# Side-chain swaps in a minibinder against a Hoeflea DUF3828 protein

The target is a DUF3828 domain-containing protein from Hoeflea.

Target sequence: MLKHLVFLSALALSSTPAFAGTPSDAVRYFYDHLGAESEFENRGRFTGPALDFLNAADAAWIRDETNCIEFGFAIDAQDFDEAEIARTLKLDETVDGDTAHVVAQFNNFGLSTVVEWMLSQSAAGWQVSDIASDTNDWRVSAMSCK

Starting binder sequence: NNIVVEVSEKGGQIRIRVRHPSARILDQVKDLIVEFRDRGPFLIGDSPAPDIVDVRVPADSPAEFVEDFIRAVLGL

Predicted complex (target, then binder):
């Protein structure tokens, strides 16, 4: 007589990005993977106003291919020398409770660049809530997308 | 040719914004940026509108270098 109790252990591979680590670790990801801030798969790395803008940008692209993400926020530019950025990158972290500020400094084609990152801590880890350049007068939280 | 160039300076950078309605002209501006990069730091920055190319150079760039670039752009 055939009796089989098959215990199917579904190994659920979590595709959720790992947010373990420091605010600087969360920011460094975008310098190890240039362009990642524009990629649909990375929305779990964002929260607050940055996520709101990126969700609006995704919706606009799906609707009629309107491109609201017109440059690399992490590098404050459209083009890059990846090896130079990696070689020159410095991250300066400040943490205040469940918020953090990370200042990224690097060279890109010989141009000294500063990008400011705001992060909030959640159960998922540190998530980027805003990105800004004082030098070039932009911040994601002030952007709109139609 | 209705190419408009605006120049400003902030944060140790000179920003050169080139405005033109033709994507072909703006692509030629990007080609000039790459060509001029052999002579000094030069990059394509943010784009506040689809008819603008934003060019960045160090604020201490030689004035002749910046003027040569602007002249090349205006000659497209």

Every structure and outcome here comes from a computer prediction, and none has been measured in an experiment.

## Design 1: Phe42→Ile and Arg56→Leu

How do Phe42→Ile, in a loop, and Arg56→Leu, on strand 4, change the starting binder?

Result: Computed binding goes up sharply, and this design becomes the incumbent, the best so far and the base for further swaps. Arg56 formed a salt bridge with target Asp76 and hydrogen bonds to target Asp76 and Asn136. Leu56 keeps only the packing against target Leu111, while position 42 just grazes target Phe109 before and after. Leucine may suit this nonpolar spot better than a long, charged side chain, but neither swap can be credited alone.

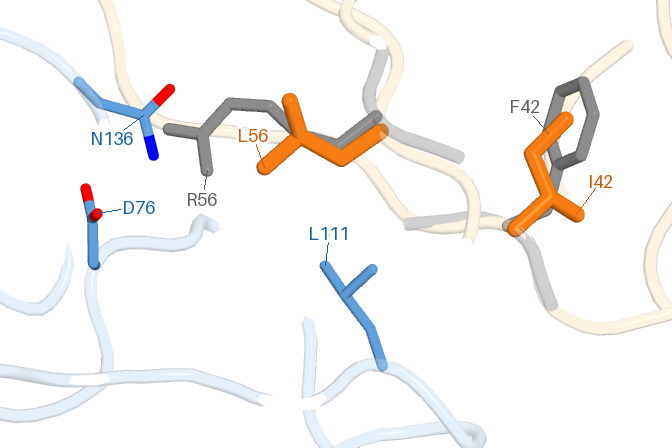
Arg56→Leu and Phe42→Ile, with old side chains in gray, new ones in orange and target Asp76, Leu111 and Asn136 in blue. These views use one predicted model apiece and draw its polar contacts as dashes; the text counts only contacts that most of the models share.

## Design 2: Leu43→Ile and Ile44→Met

What follows from two neighboring swaps on binder strand 3, Leu43→Ile and Ile44→Met?

Result: Computed binding holds about level, so the incumbent stays. Position 43 still touches target Leu111 and trades target Asn108 for Phe109. Met44 stops packing against target Asp79, but its backbone keeps the hydrogen bonds to target Gln78 and Asp79, which may be why the exchange matters little.

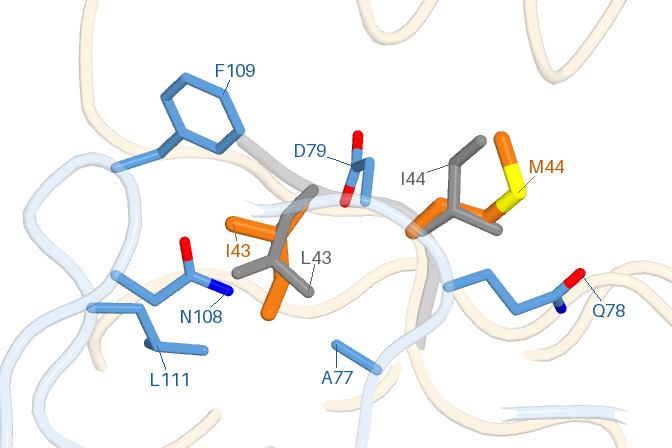
Leu43→Ile and Ile44→Met beside target Gln78, Asp79, Asn108, Phe109 and Leu111.

## Design 3: Ile44→Thr

How does the binder fare with Ile44→Thr on strand 3?

Result: It comes out far behind the incumbent in the prediction. Ile44 packed against target Gln78 and Asp79 and bonded to both through its backbone, whereas the variant cannot be placed reliably on the target. Threonine is branched like isoleucine but smaller and polar, so it may shelter those hydrogen bonds less well.

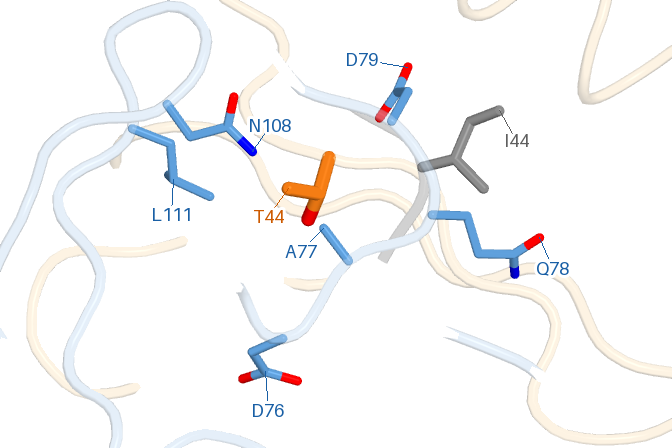
Ile44→Thr laid onto the incumbent's pose, near target Gln78 and Asp79.

## Design 4: Lys10→Tyr

What does Lys10→Tyr do on the binder's first strand?

Result: Computed binding goes down. Lys10 formed salt bridges with target Asp134 and Asp137 and a hydrogen bond to the Asp134 backbone. Tyr10 retains only the packing against target Thr135, and binder Gln13 also loses its hydrogen bond to target Asn136. This acidic patch probably prefers a positive charge to a neutral ring.

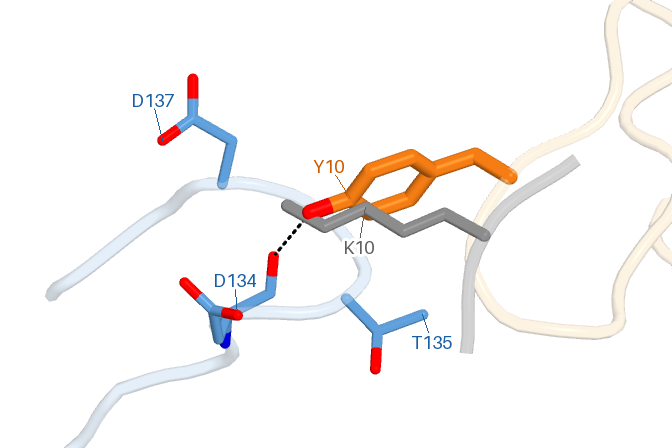
Lys10→Tyr with target Asp134, Thr135 and Asp137.

## Design 5: Pro58→Thr

Where does Pro58→Thr, on strand 4, leave the binder?

Result: The prediction puts it far behind the incumbent. Pro58 rested against target Leu111, and with threonine no dependable complex emerges. Proline offers a compact nonpolar ring and restrains the backbone, and losing either property could account for the drop.

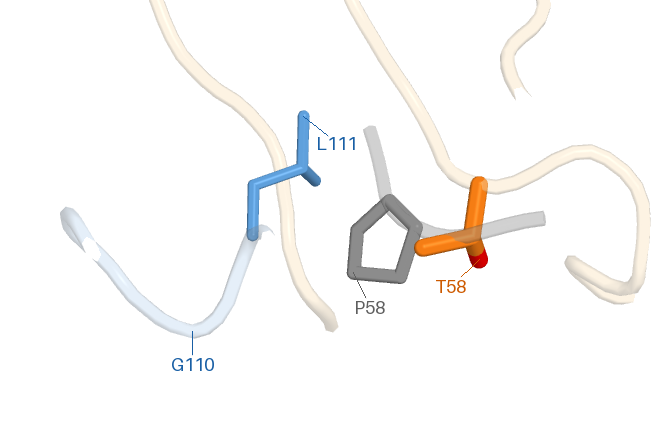
Pro58→Thr next to target Gly110 and Leu111.

## Design 6: Ile44→Val

What happens when Ile44→Val shortens this strand 3 side chain by one carbon?

Result: Computed binding is essentially unchanged, and the incumbent keeps Ile44. Val44 reproduces the packing and the backbone hydrogen bonds with target Gln78 and Asp79. Valine has nearly the shape of threonine, so polarity is a likelier cause than size for the loss in design 3.

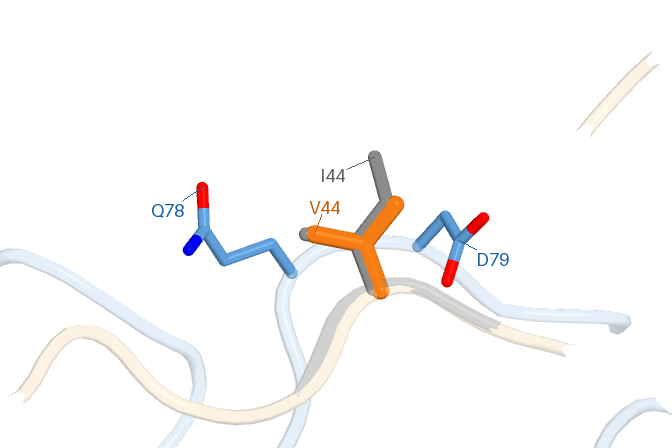
Ile44→Val alongside target Gln78 and Asp79.

## Design 7: Ile44→Leu

And what of Ile44→Leu, which moves the side chain's branch point?

Result: The design roughly ties with the incumbent in the prediction and is not carried forward. Leu44 keeps the backbone hydrogen bonds but no longer packs against target Asp79. Binder Leu43 picks up target Ala77 and Asp79 while leaving Asn108. Position 44 seems to accept several shapes, provided they are nonpolar.

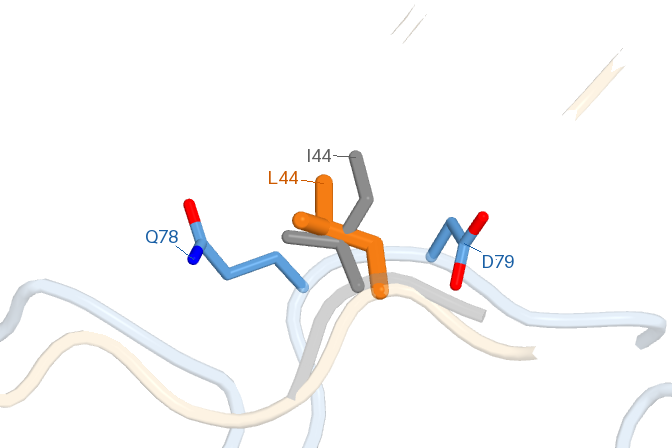
Ile44→Leu with target Gln78 and Asp79.

## Design 8: Lys10→Ser and Gly45→Thr

How does the binder respond to Lys10→Ser on strand 1 together with Gly45→Thr on strand 3?

Result: Computed binding goes down steeply. The variant has no trustworthy placement, so only the old contacts offer clues. Serine cannot replace the salt bridges to target Asp134 and Asp137, and threonine adds bulk where the Gly45 backbone bonded to target Gln78. Either swap, or both, could be responsible.

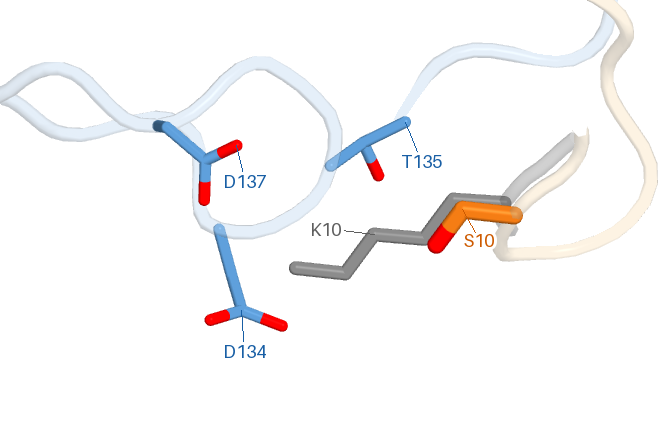
Lys10→Ser overlaid on the incumbent's pose, near target Asp134, Thr135 and Asp137.

## Design 9: Lys30→Gln

What is the effect of Lys30→Gln on the binder's first helix?

Result: This design comes out behind in the prediction. Lys30 donated a hydrogen bond to target Gln78, while Gln30 makes no lasting contact with the target. Glutamine can form hydrogen bonds too, but it is shorter and may not span the gap.

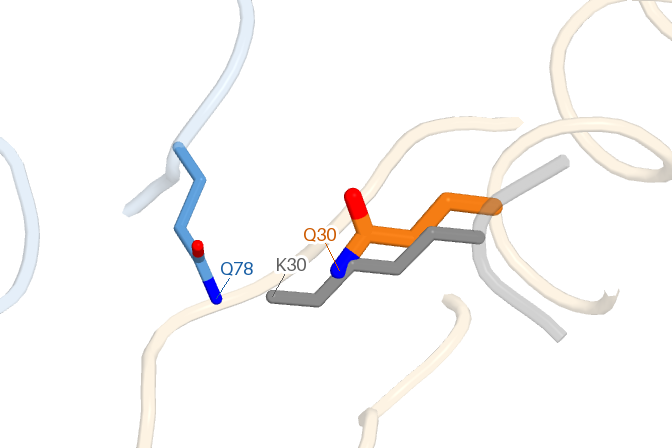
Lys30→Gln and target Gln78.

## Design 10: Pro41→Glu

What comes of Pro41→Glu, in the binder loop leading into strand 3?

Result: Computed binding falls a long way. Pro41 lay against target Gly110, where the lack of a side chain allows a close approach, and the variant finds no convincing position on the target. A flexible, charged glutamate plausibly fits that spot poorly and may also loosen the loop.

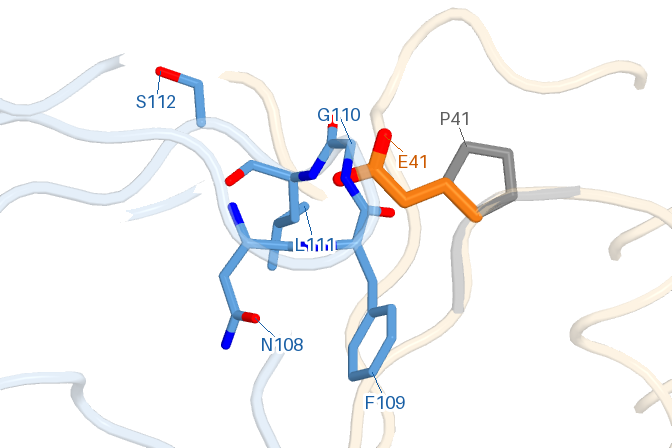
Pro41→Glu placed on the incumbent's pose, by target Phe109, Gly110 and Leu111.

## Design 11: Gln13→Glu and Ile44→Leu

How does Gln13→Glu on binder strand 2 play out when paired with Ile44→Leu?

Result: The pair lands far behind the incumbent in the prediction. Gln13 packed against target Leu111 and Thr135 and hydrogen-bonded to target Asn136 and the Ser112 backbone; the variant's contacts are uncertain. Ile44→Leu was neutral alone, which points to Gln13→Glu. Glutamate lacks the amide's hydrogen-bond donor and brings negative charge toward an already acidic surface, both plausible costs.

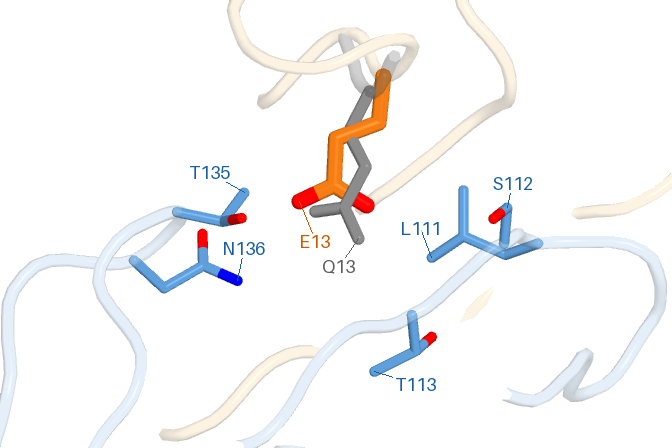
Gln13→Glu laid onto the incumbent's pose, among target Leu111, Ser112, Thr135 and Asn136.

## Design 12: Asp46→Tyr

What does Asp46→Tyr, on strand 3, mean for the binder?

Result: Computed binding goes down by a wide margin. Asp46 touched target Phe71 and hydrogen-bonded to target Trp138, while sitting near the like charge of target Asp76. Tyrosine removes that repulsion, yet no reliable complex is predicted. Its large, rigid ring may not fit the available space.

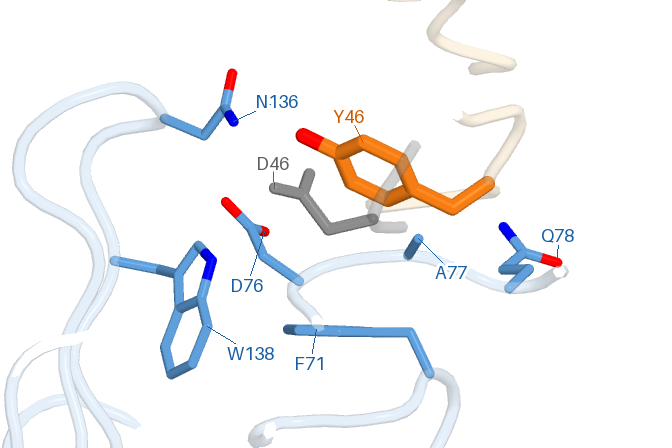
Asp46→Tyr superimposed on the incumbent's pose, with target Phe71, Asp76 and Trp138.

## Design 13: Gln13→Arg

How does a binder with Gln13→Arg on strand 2 compare?

Result: It comes out behind the incumbent in the prediction. Arg13 preserves the contacts with target Leu111, Thr135 and the Ser112 backbone, but hydrogen-bonds to target Thr113 in place of Asn136. Target Leu111 also loses binder Leu56 as a partner and gains binder Pro41. The longer side chain may nudge the surrounding packing into a less favorable arrangement.

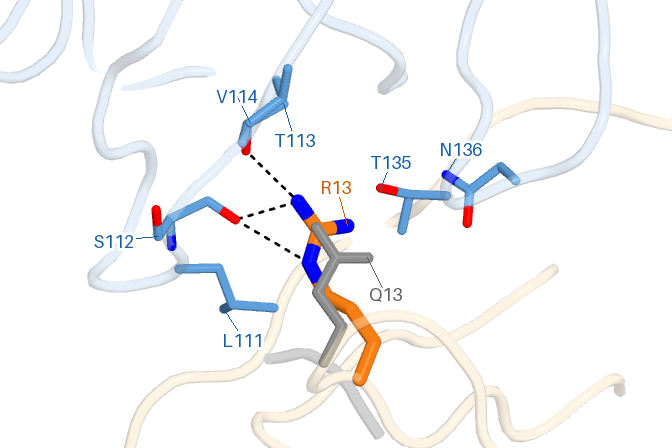
Gln13→Arg amid target Leu111, Ser112, Thr113, Thr135 and Asn136.

## Design 14: Lys10→Leu and Pro41→Val

What if the binder takes both Lys10→Leu on strand 1 and Pro41→Val in the loop?

Result: Computed binding drops heavily. With no credible pose to inspect, the cause can only be inferred. Leucine cannot pair with the charges of target Asp134 and Asp137, and valine replaces the rigid ring that met target Gly110. Other single swaps at each position also lost ground, so both may contribute.

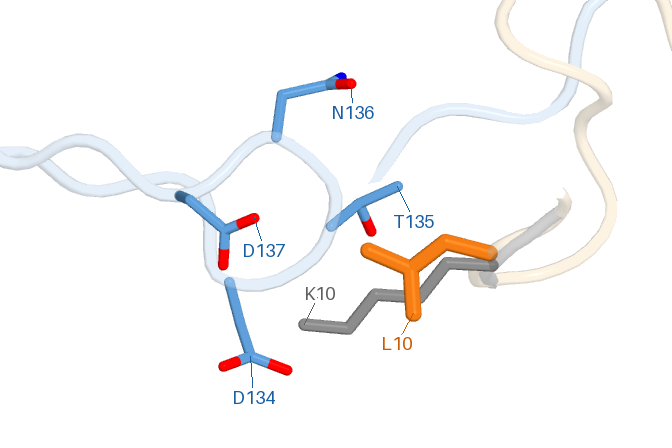
Lys10→Leu set onto the incumbent's pose, near target Asp134, Thr135 and Asp137.

## Design 15: Ile33→Val

Where does Ile33→Val, on the binder's first helix, place the design?

Result: It comes out ahead in the prediction and becomes the incumbent. Neither residue makes steady contact with the target. Elsewhere, binder Leu43 gains target Ala77 and Asp79 and leaves Asn108, while binder Gln13 loses target Thr135 and Asn136. A smaller side chain might let the helix and sheet settle differently, but the contacts do not clearly explain the gain.

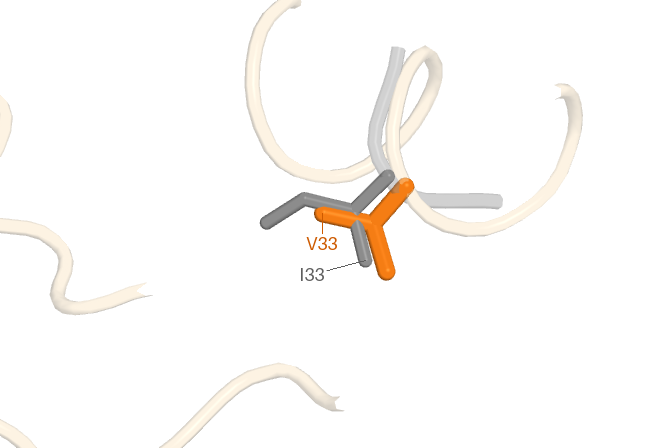
Ile33→Val, with no target residue close enough to be drawn.

## Design 16: Arg37→His and Asp46→Tyr

With Val33 in place, what do Arg37→His on helix 1 and Asp46→Tyr on strand 3 do to the binder?

Result: Computed binding goes far down. Arg37 formed a salt bridge with target Asp79 and leaned on target Phe109, and the variant cannot be positioned with any certainty. Histidine, shorter and mostly neutral, is unlikely to keep that bridge. However, Asp46→Tyr was very costly alone, so the share due to Arg37→His is unknown.

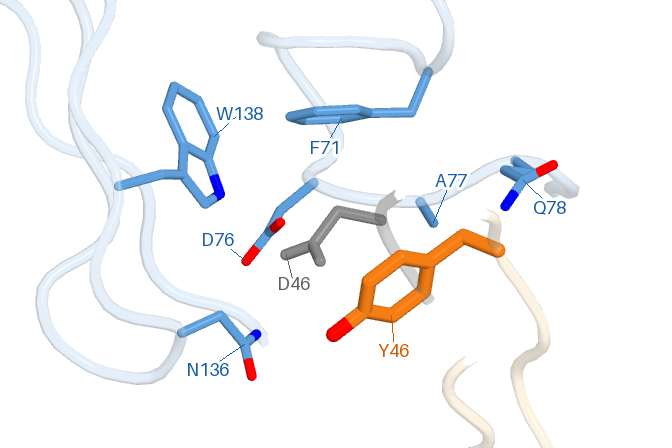
Asp46→Tyr laid onto the incumbent's pose, beside target Phe71, Asp76 and Trp138.

## Design 17: Arg37→Met

What about the single swap Arg37→Met on that helix?

Result: The design finishes far behind in the prediction. Methionine could in principle still pack against target Phe109, but it has no charge to offer target Asp79, and no well-defined complex appears. This suggests that the salt bridge is a major part of what Arg37 contributes.

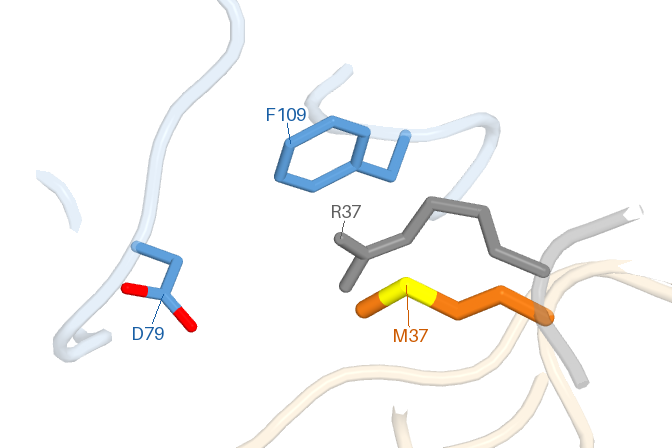
Arg37→Met with target Asp79 and Phe109.

## Design 18: Asp46→Leu

How does Asp46→Leu on binder strand 3 turn out?

Result: Computed binding goes up strongly, making this the incumbent. Leu46 gives up the hydrogen bond to target Trp138, keeps the contact with target Phe71 and adds packing against target Ala77 and Asn136. The like-charge pairing with target Asp76 is gone. Tyrosine also removed the charge and fared badly, so the gain probably depends on a nonpolar side chain that also fits the space.

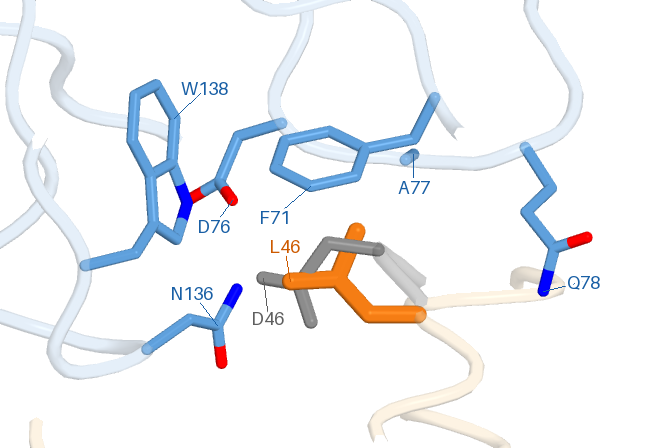
Asp46→Leu among target Phe71, Asp76, Ala77, Asn136 and Trp138.

## Design 19: Gln13→His and Pro41→Leu

What happens to the binder with Gln13→His on strand 2 and Pro41→Leu in the loop?

Result: In the prediction it comes out far behind the incumbent. Gln13 touched target Leu111 and bonded to the target Ser112 backbone, and Pro41 met target Gly110; the variant's placement is unresolved. Histidine may miss that hydrogen bond and leucine may crowd the loop, but their effects cannot be separated.

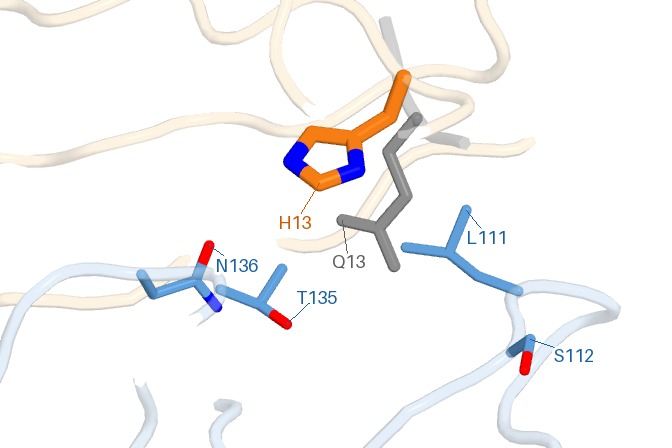
Gln13→His near target Leu111, Ser112, Thr135 and Asn136.

## What does this target want from a binder?

The best overall is design 18, which carries Ile33→Val, Phe42→Ile, Asp46→Leu and Arg56→Leu. It comes out far ahead of the start in the prediction, and its interface is modelled with confidence.

Final binder sequence: NNIVVEVSEKGGQIRIRVRHPSARILDQVKDLVVEFRDRGPILIGLSPAPDIVDVLVPADSPAEFVEDFIRAVLGL

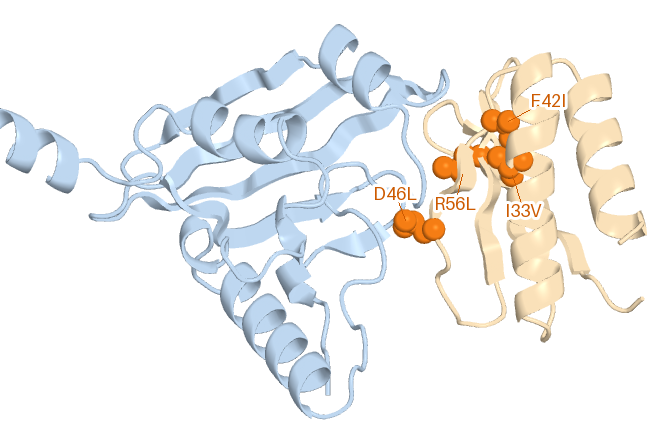
The whole final complex, with the target in pale blue, the binder in pale orange and side chains that differ from the start as orange spheres.

The predictions favor a binder whose strand 3 pairs with the backbone of target Gln78 through Ile44 and Gly45. Position 44 does about equally well with isoleucine, valine or leucine, but poorly with polar threonine. Around this strand they favor moderately sized nonpolar side chains: binder Leu46 against target Phe71 and Ala77, binder Leu43, Leu56 and Pro58 around target Leu111, and binder Pro41 against target Gly110. Away from the contact surface, valine is preferred to isoleucine at binder position 33.

Among polar contacts, the predictions favor positive charge at binder Lys10 and Arg37, facing target Asp137 and Asp79 respectively. They also favor hydrogen bonds from binder Lys30 to target Gln78 and from binder Gln13 to the target Ser112 backbone. Not every salt bridge is needed, since the one made by Arg56 disappears in a design with much higher computed binding.

The predictions argue against removing the charge at binder positions 10, 30 or 37, replacing Gln13 or either interface proline, placing acidic side chains at 13, 41 or 46, and putting a ring as large as tyrosine's at 46.